How can a small helical protein settle against a surface where aromatic and aliphatic side chains lie among charged groups and exposed backbone? That is the problem posed by this site on MraZ, a transcriptional regulator from Bacillota.

Target sequence: MAMYGEFTHRVDDKGRVVLPVSMREVLGDKFVIAKSVDSTLKILYLYTRKDWENIIESAARIAAKDRNKAVYVRLLSASGKDTELDSQNRVLIPIELRNYANLGKEAVLLGYNNRVEIWNKESYFSVIPDDSVISEEQAQEYADNVAAILEEIPLA

Starting binder, 65 residues in three helices: GLSAEERAARLKARALRHAETMFGAQGEEVKEKLRERYSEEEIQELIRQILMIDRYVIRYERAQQ

Every structure and outcome here is computed, so each verdict reflects a predicted interface and not a laboratory measurement. Each mutant is compared with the parent sequence, the best design up to that point, and a mutation is carried forward only if it improves on that parent.

## Position 28, helix 2

Does E28→I hurt binding? No, it is predicted to help. The binder's glutamate lies against target Y72 and hydrogen-bonds to it, whereas isoleucine rests on target D38. Removing a negative charge near that aspartate may outweigh the lost contacts, which include a hydrogen bond from binder E20 to target N113. The parent sequence now carries I28.

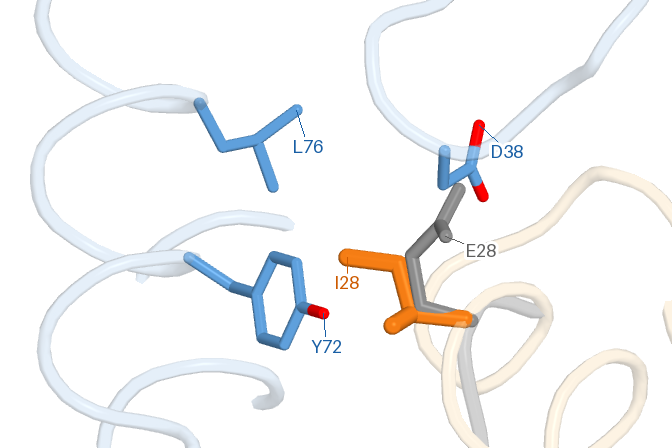
E28→I, with the old side chain in gray laid onto the new pose, the new one in orange, and target D38, Y72 and L76 in blue. The close-ups each come from a single predicted structure, whose polar contacts are dashed; the discussion ignores those that don't recur across predictions.

## Position 38, loop

What is the verdict on Y38→L: tighter, looser or the same binding? About the same, as modelled. Tyrosine leans on target I149, which leucine only grazes, so close packing here seems to contribute little.

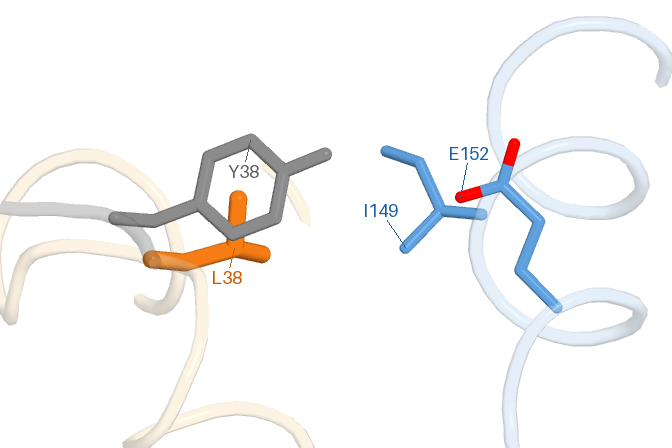
Y38→L beside target I149 and E152.

## Position 55, helix 3

Does R55→N favor or disfavor binding? It disfavors predicted binding. Arginine forms a salt bridge with target E6 and hydrogen-bonds to the target backbone at I128, P129 and D130. Of these partners, asparagine keeps only a packing contact with I128. A short, neutral amide probably cannot replace a long, cationic side chain that reaches several acceptors at once.

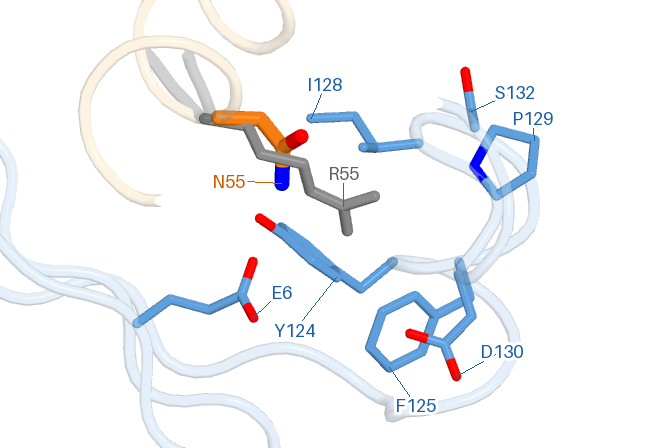
R55→N with target E6, I128, P129 and D130.

## Position 29, helix 2

Does E29→Q leave binding intact? Yes, predicted binding is essentially untouched. Glutamate skims target I62, K69 and P154, while glutamine settles more closely against I62 and K69. Binder K33 also loses hold of target P154, so small gains and losses may cancel.

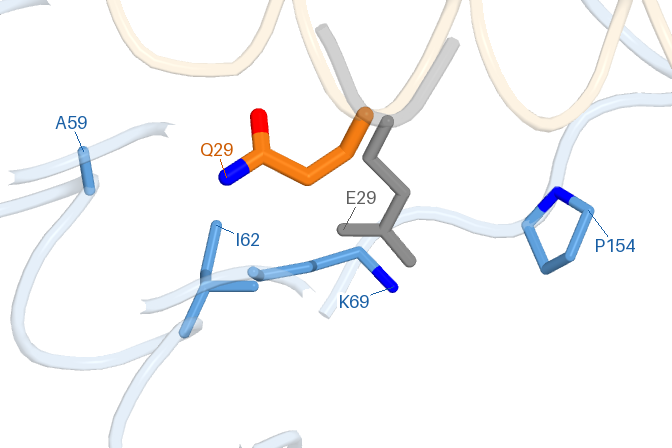
E29→Q near target I62, K69 and P154.

## Position 11, helix 1

Does L11→V hurt binding? No, computed binding is essentially unchanged. Leucine covers target A139 and Q140, and the shorter valine reaches only Q140. This spot apparently tolerates a smaller nonpolar side chain.

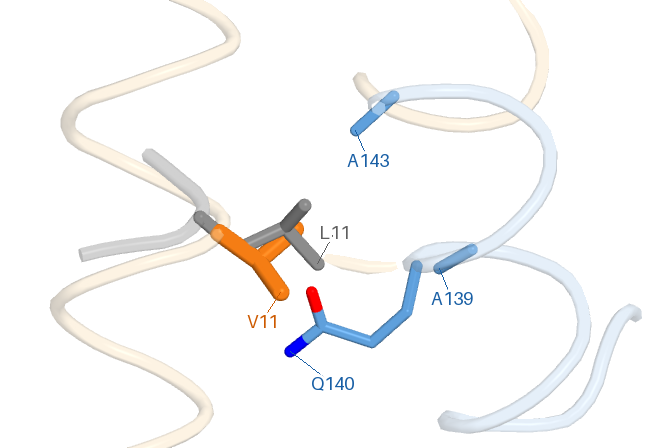
L11→V facing target A139, Q140 and A143.

## Position 55 revisited

Is binding tighter, looser or the same with R55→F? Looser, by prediction. Phenylalanine still touches target I128 but gives up arginine's salt bridge to target E6 and its hydrogen bonds to the loop backbone. Since a bulky ring and a small amide both fall short, arginine's charge and hydrogen bonding probably matter more than filling the space.

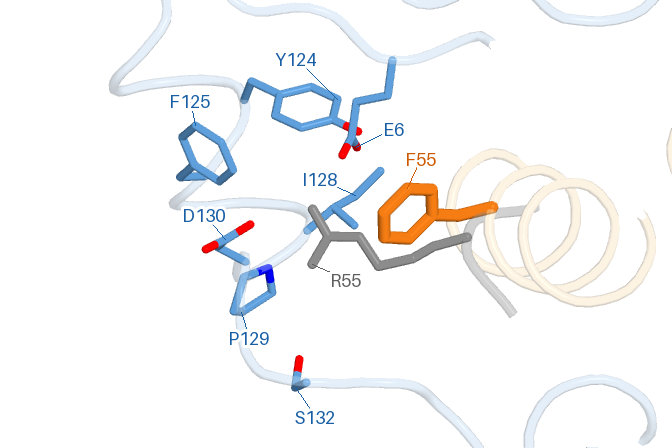
R55→F with target E6, I128, P129 and D130.

## Position 28 revisited

Does I28→V favor or disfavor binding? It does neither in the model. Valine exchanges isoleucine's contact with target D38 for contacts with target I62 and Y72. The two fare alike with different partners, suggesting that the earlier gain comes from replacing an acid with a nonpolar group more than from any particular contact. I28 stays.

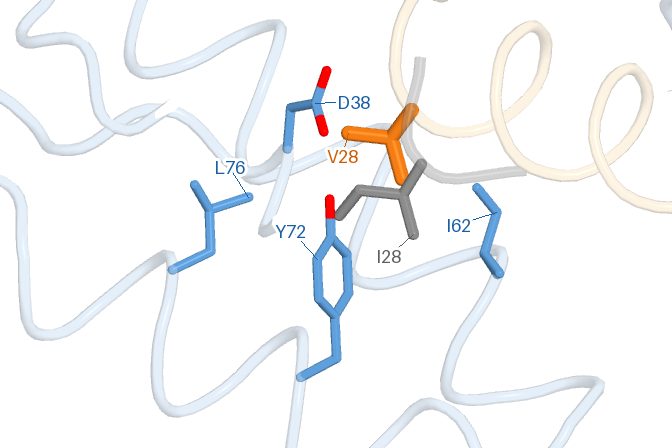
I28→V among target D38, I62, Y72 and L76.

## Position 52, helix 3

Does M52→A leave binding intact? No, it severely impairs predicted binding. Methionine nestles among target I128, S132, I134 and Y142. Alanine reaches only the last two, probably leaving a hollow. The effect extends to helix 1, where binder R7, K12 and R14 lose interactions with target E136, Y4 and A143, respectively.

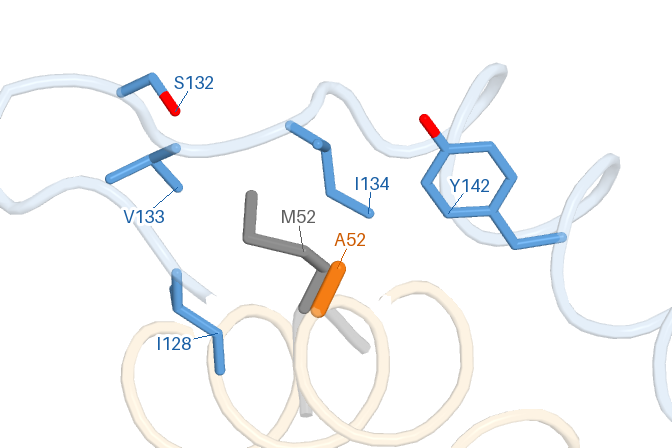
M52→A among target I128, S132, I134 and Y142.

## Position 18, helix 1

Does H18→Y hurt binding? No, binding is expected to stay about the same. Both rings lie along target A143, V146, A147 and L150. Tyrosine adds a hydrogen bond to the A143 backbone without evident benefit, perhaps because the shared packing does most of the work.

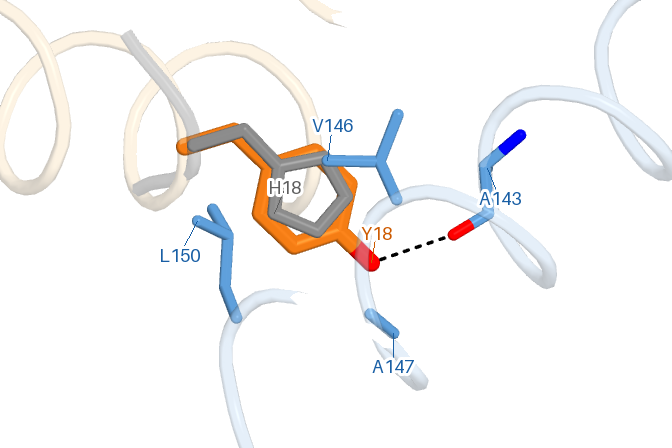
H18→Y alongside target A143, V146, A147 and L150.

## Position 37, helix 2

Does R37→Q make binding tighter, looser or the same? Much the same, as computed. Arginine's salt bridge with target E152 disappears, and glutamine merely brushes target I153. Ion pairs exposed to water often contribute little, which may be the case here.

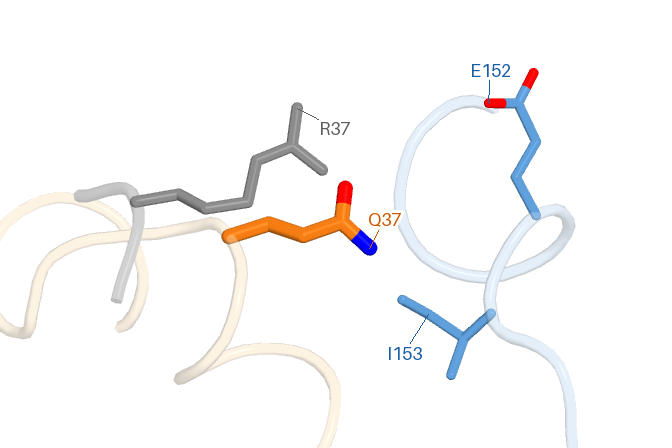
R37→Q beside target E152 and I153.

## Position 56, helix 3

Does Y56→N favor or disfavor binding? The prediction disfavors it. Tyrosine spreads across target I134, S135, E136 and A139, while asparagine meets only I134, adding a hydrogen bond to its backbone. Binder D54 and R59 also lose polar links to target Y112 and D130. New hydrogen bonds appear elsewhere, but they apparently cannot make up for these links and the ring's broad coverage.

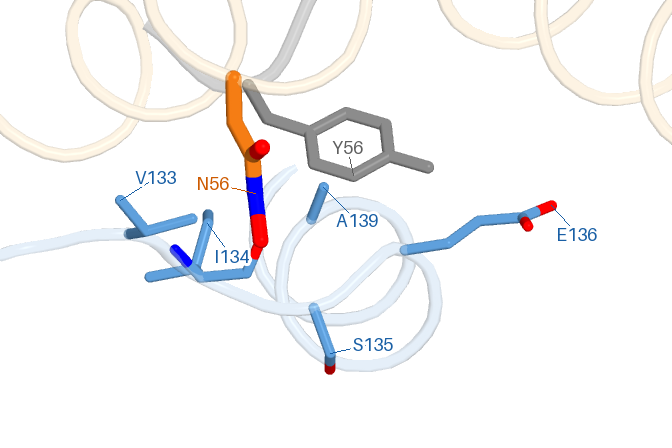
Y56→N with target I134, S135, E136 and A139.

## Position 47, helix 3

Does I47→K leave binding intact? Yes, and it improves predicted binding. Isoleucine touches target L41, whereas lysine lies against target Y112 and forms a salt bridge with target E117. That pairing seems to outweigh the nearby positive charge of target R115. New hydrogen bonds from binder K31 and R35 to the backbone of target D38 may also contribute. K47 joins I28 in the parent sequence.

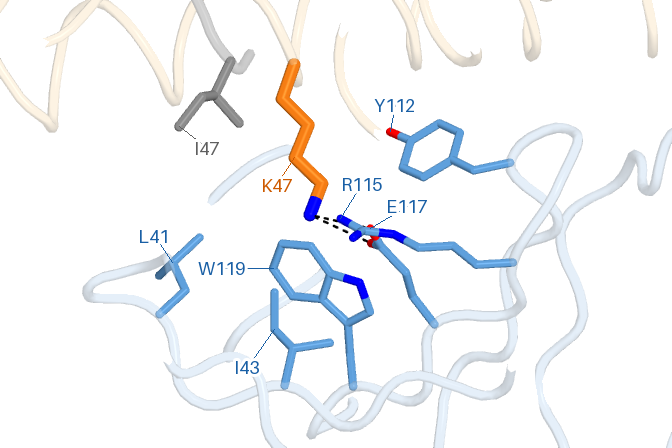
I47→K among target L41, Y112, R115 and E117.

## Position 54, helix 3

Does D54→M hurt binding? No, in the model it helps. Both residues contact target Y4 and make a backbone hydrogen bond to it, but methionine also reaches target Y112, as binder K47 loses its contact with that ring. A flexible, nonpolar chain plausibly suits the space between tyrosines better than a carboxylate, which is costly to remove from water. M54 enters the parent sequence.

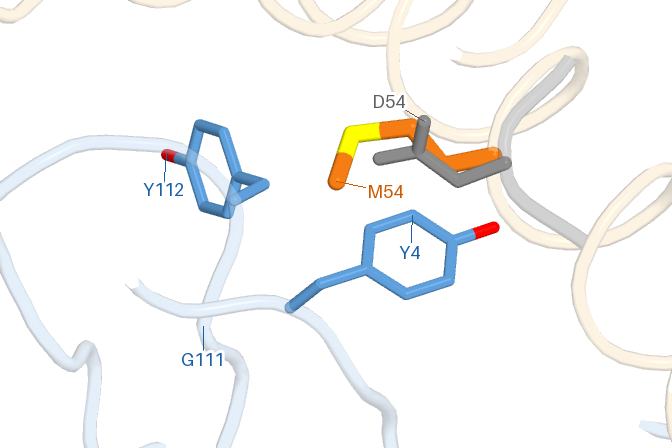
D54→M with target Y4, G111 and Y112.

## Position 53, helix 3

What is the verdict on I53→E: tighter, looser or the same binding? Far looser, by prediction. Isoleucine fits against A139, Y142 and A143 on one face of a target helix. Glutamate loses A139 and brings a charge to the other two with no salt bridge to offset it, which is the likely cost.

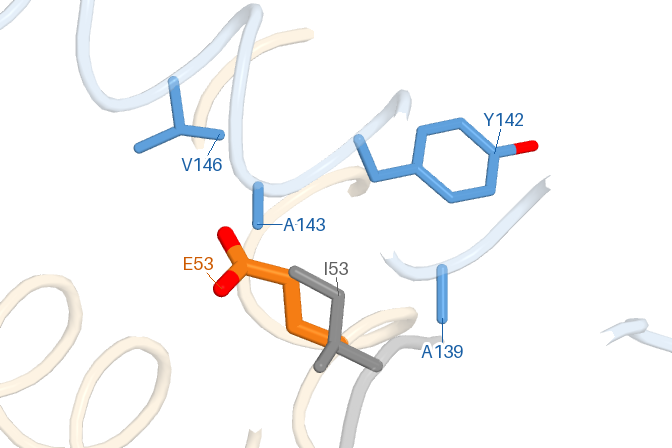
I53→E facing target A139, Y142, A143 and V146.

## Position 52 revisited

Does M52→L favor or disfavor binding? Neither, according to the prediction. Leucine loses methionine's contact with target S132 but retains target I128, I134 and Y142. Set beside the alanine mutant, this suggests that the position needs enough nonpolar bulk to reach I128. M52 stays.

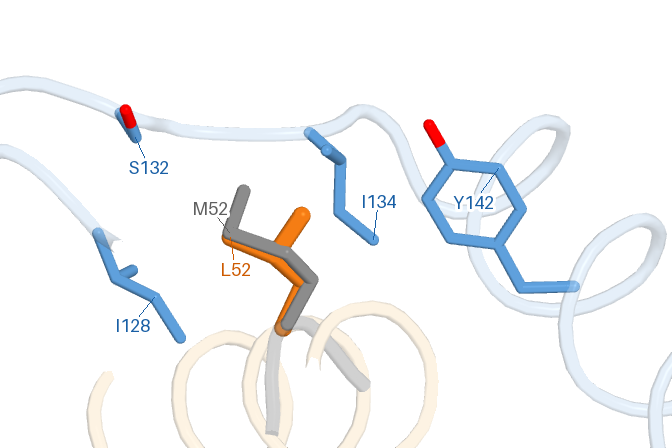
M52→L among target I128, S132, I134 and Y142.

## Position 26, loop

Does Q26→E leave binding intact? Yes, modelled binding hardly moves. Glutamine makes glancing contact with target S58, L155 and A156, while glutamate forms a salt bridge with target R61. The attraction may only just repay the cost of taking both charges partly out of water.

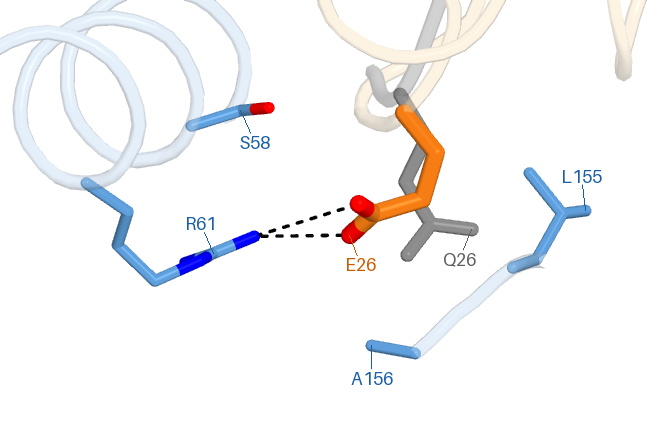
Q26→E near target S58, R61, L155 and A156.

## Position 20, helix 1

Does E20→H hurt binding? No, predicted binding is essentially unchanged. In the parent sequence, glutamate only just reaches target N113 and N114, and histidine likewise grazes N113. Neither seems engaged enough for its chemistry to matter.

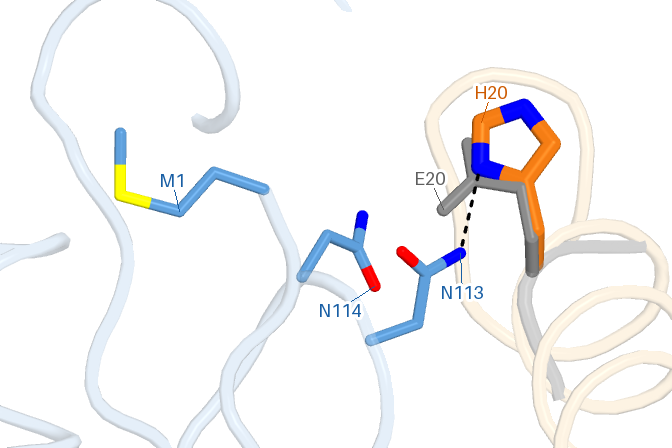
E20→H near target M1, N113 and N114.

## Position 30, helix 2

Is binding tighter, looser or the same with V30→I? The same, as computed. Both branched side chains sit against target I153 and L155, and the extra carbon finds no new partner.

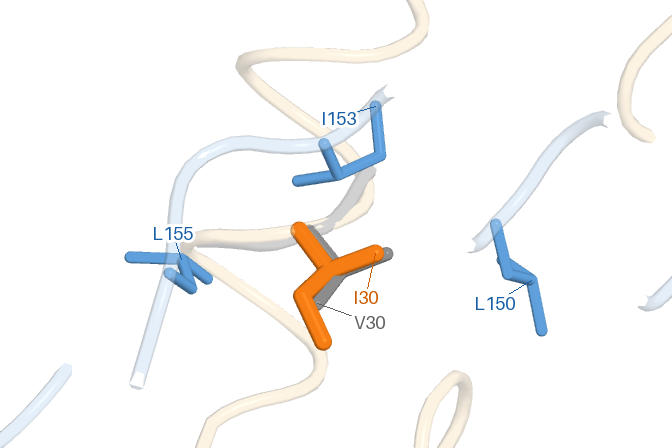
V30→I beside target L150, I153 and L155.

## What this site asks of a binder

The best design carries E28→I, I47→K and D54→M. It is predicted to bind far better than the starting design, with a confidently modelled interface.

Final sequence: GLSAEERAARLKARALRHAETMFGAQGIEVKEKLRERYSEEEIQELKRQILMIMRYVIRYERAQQ

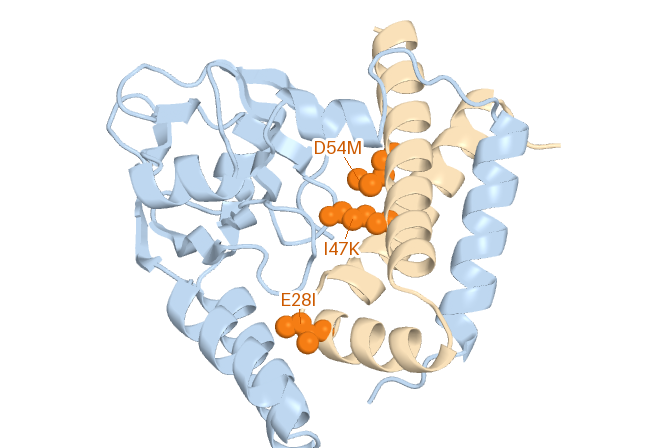
The final complex, with the target pale blue, the binder pale orange and the side chains changed by E28→I, I47→K and D54→M as orange spheres.

The predictions favor an interface built around binder helix 3. Its nonpolar core has methionine or leucine at 52 for target I128, I134 and Y142, isoleucine at 53 for target A139, Y142 and A143, and methionine at 54 for target Y4 and Y112. A broad tyrosine ring at 56 covers target I134 through E136. On binder helix 2, isoleucine or valine suits position 28, although its partners shift, becoming target A59 and I62 in the final complex.

Positive charge is favored at particular places: binder K47 pairs with target E117, and binder R55 engages both target E6 and the loop backbone. A salt bridge alone guarantees little, since adding one at binder position 26 or removing one at 37 leaves predicted binding about level. Binder positions 11, 18, 20, 29, 30 and 38 also tolerate the mutations tried.

The predictions argue most strongly against shrinking binder position 52 to alanine or placing an acid at 53. They also discourage giving up the arginine at 55 or trading the ring at 56 for a small polar group.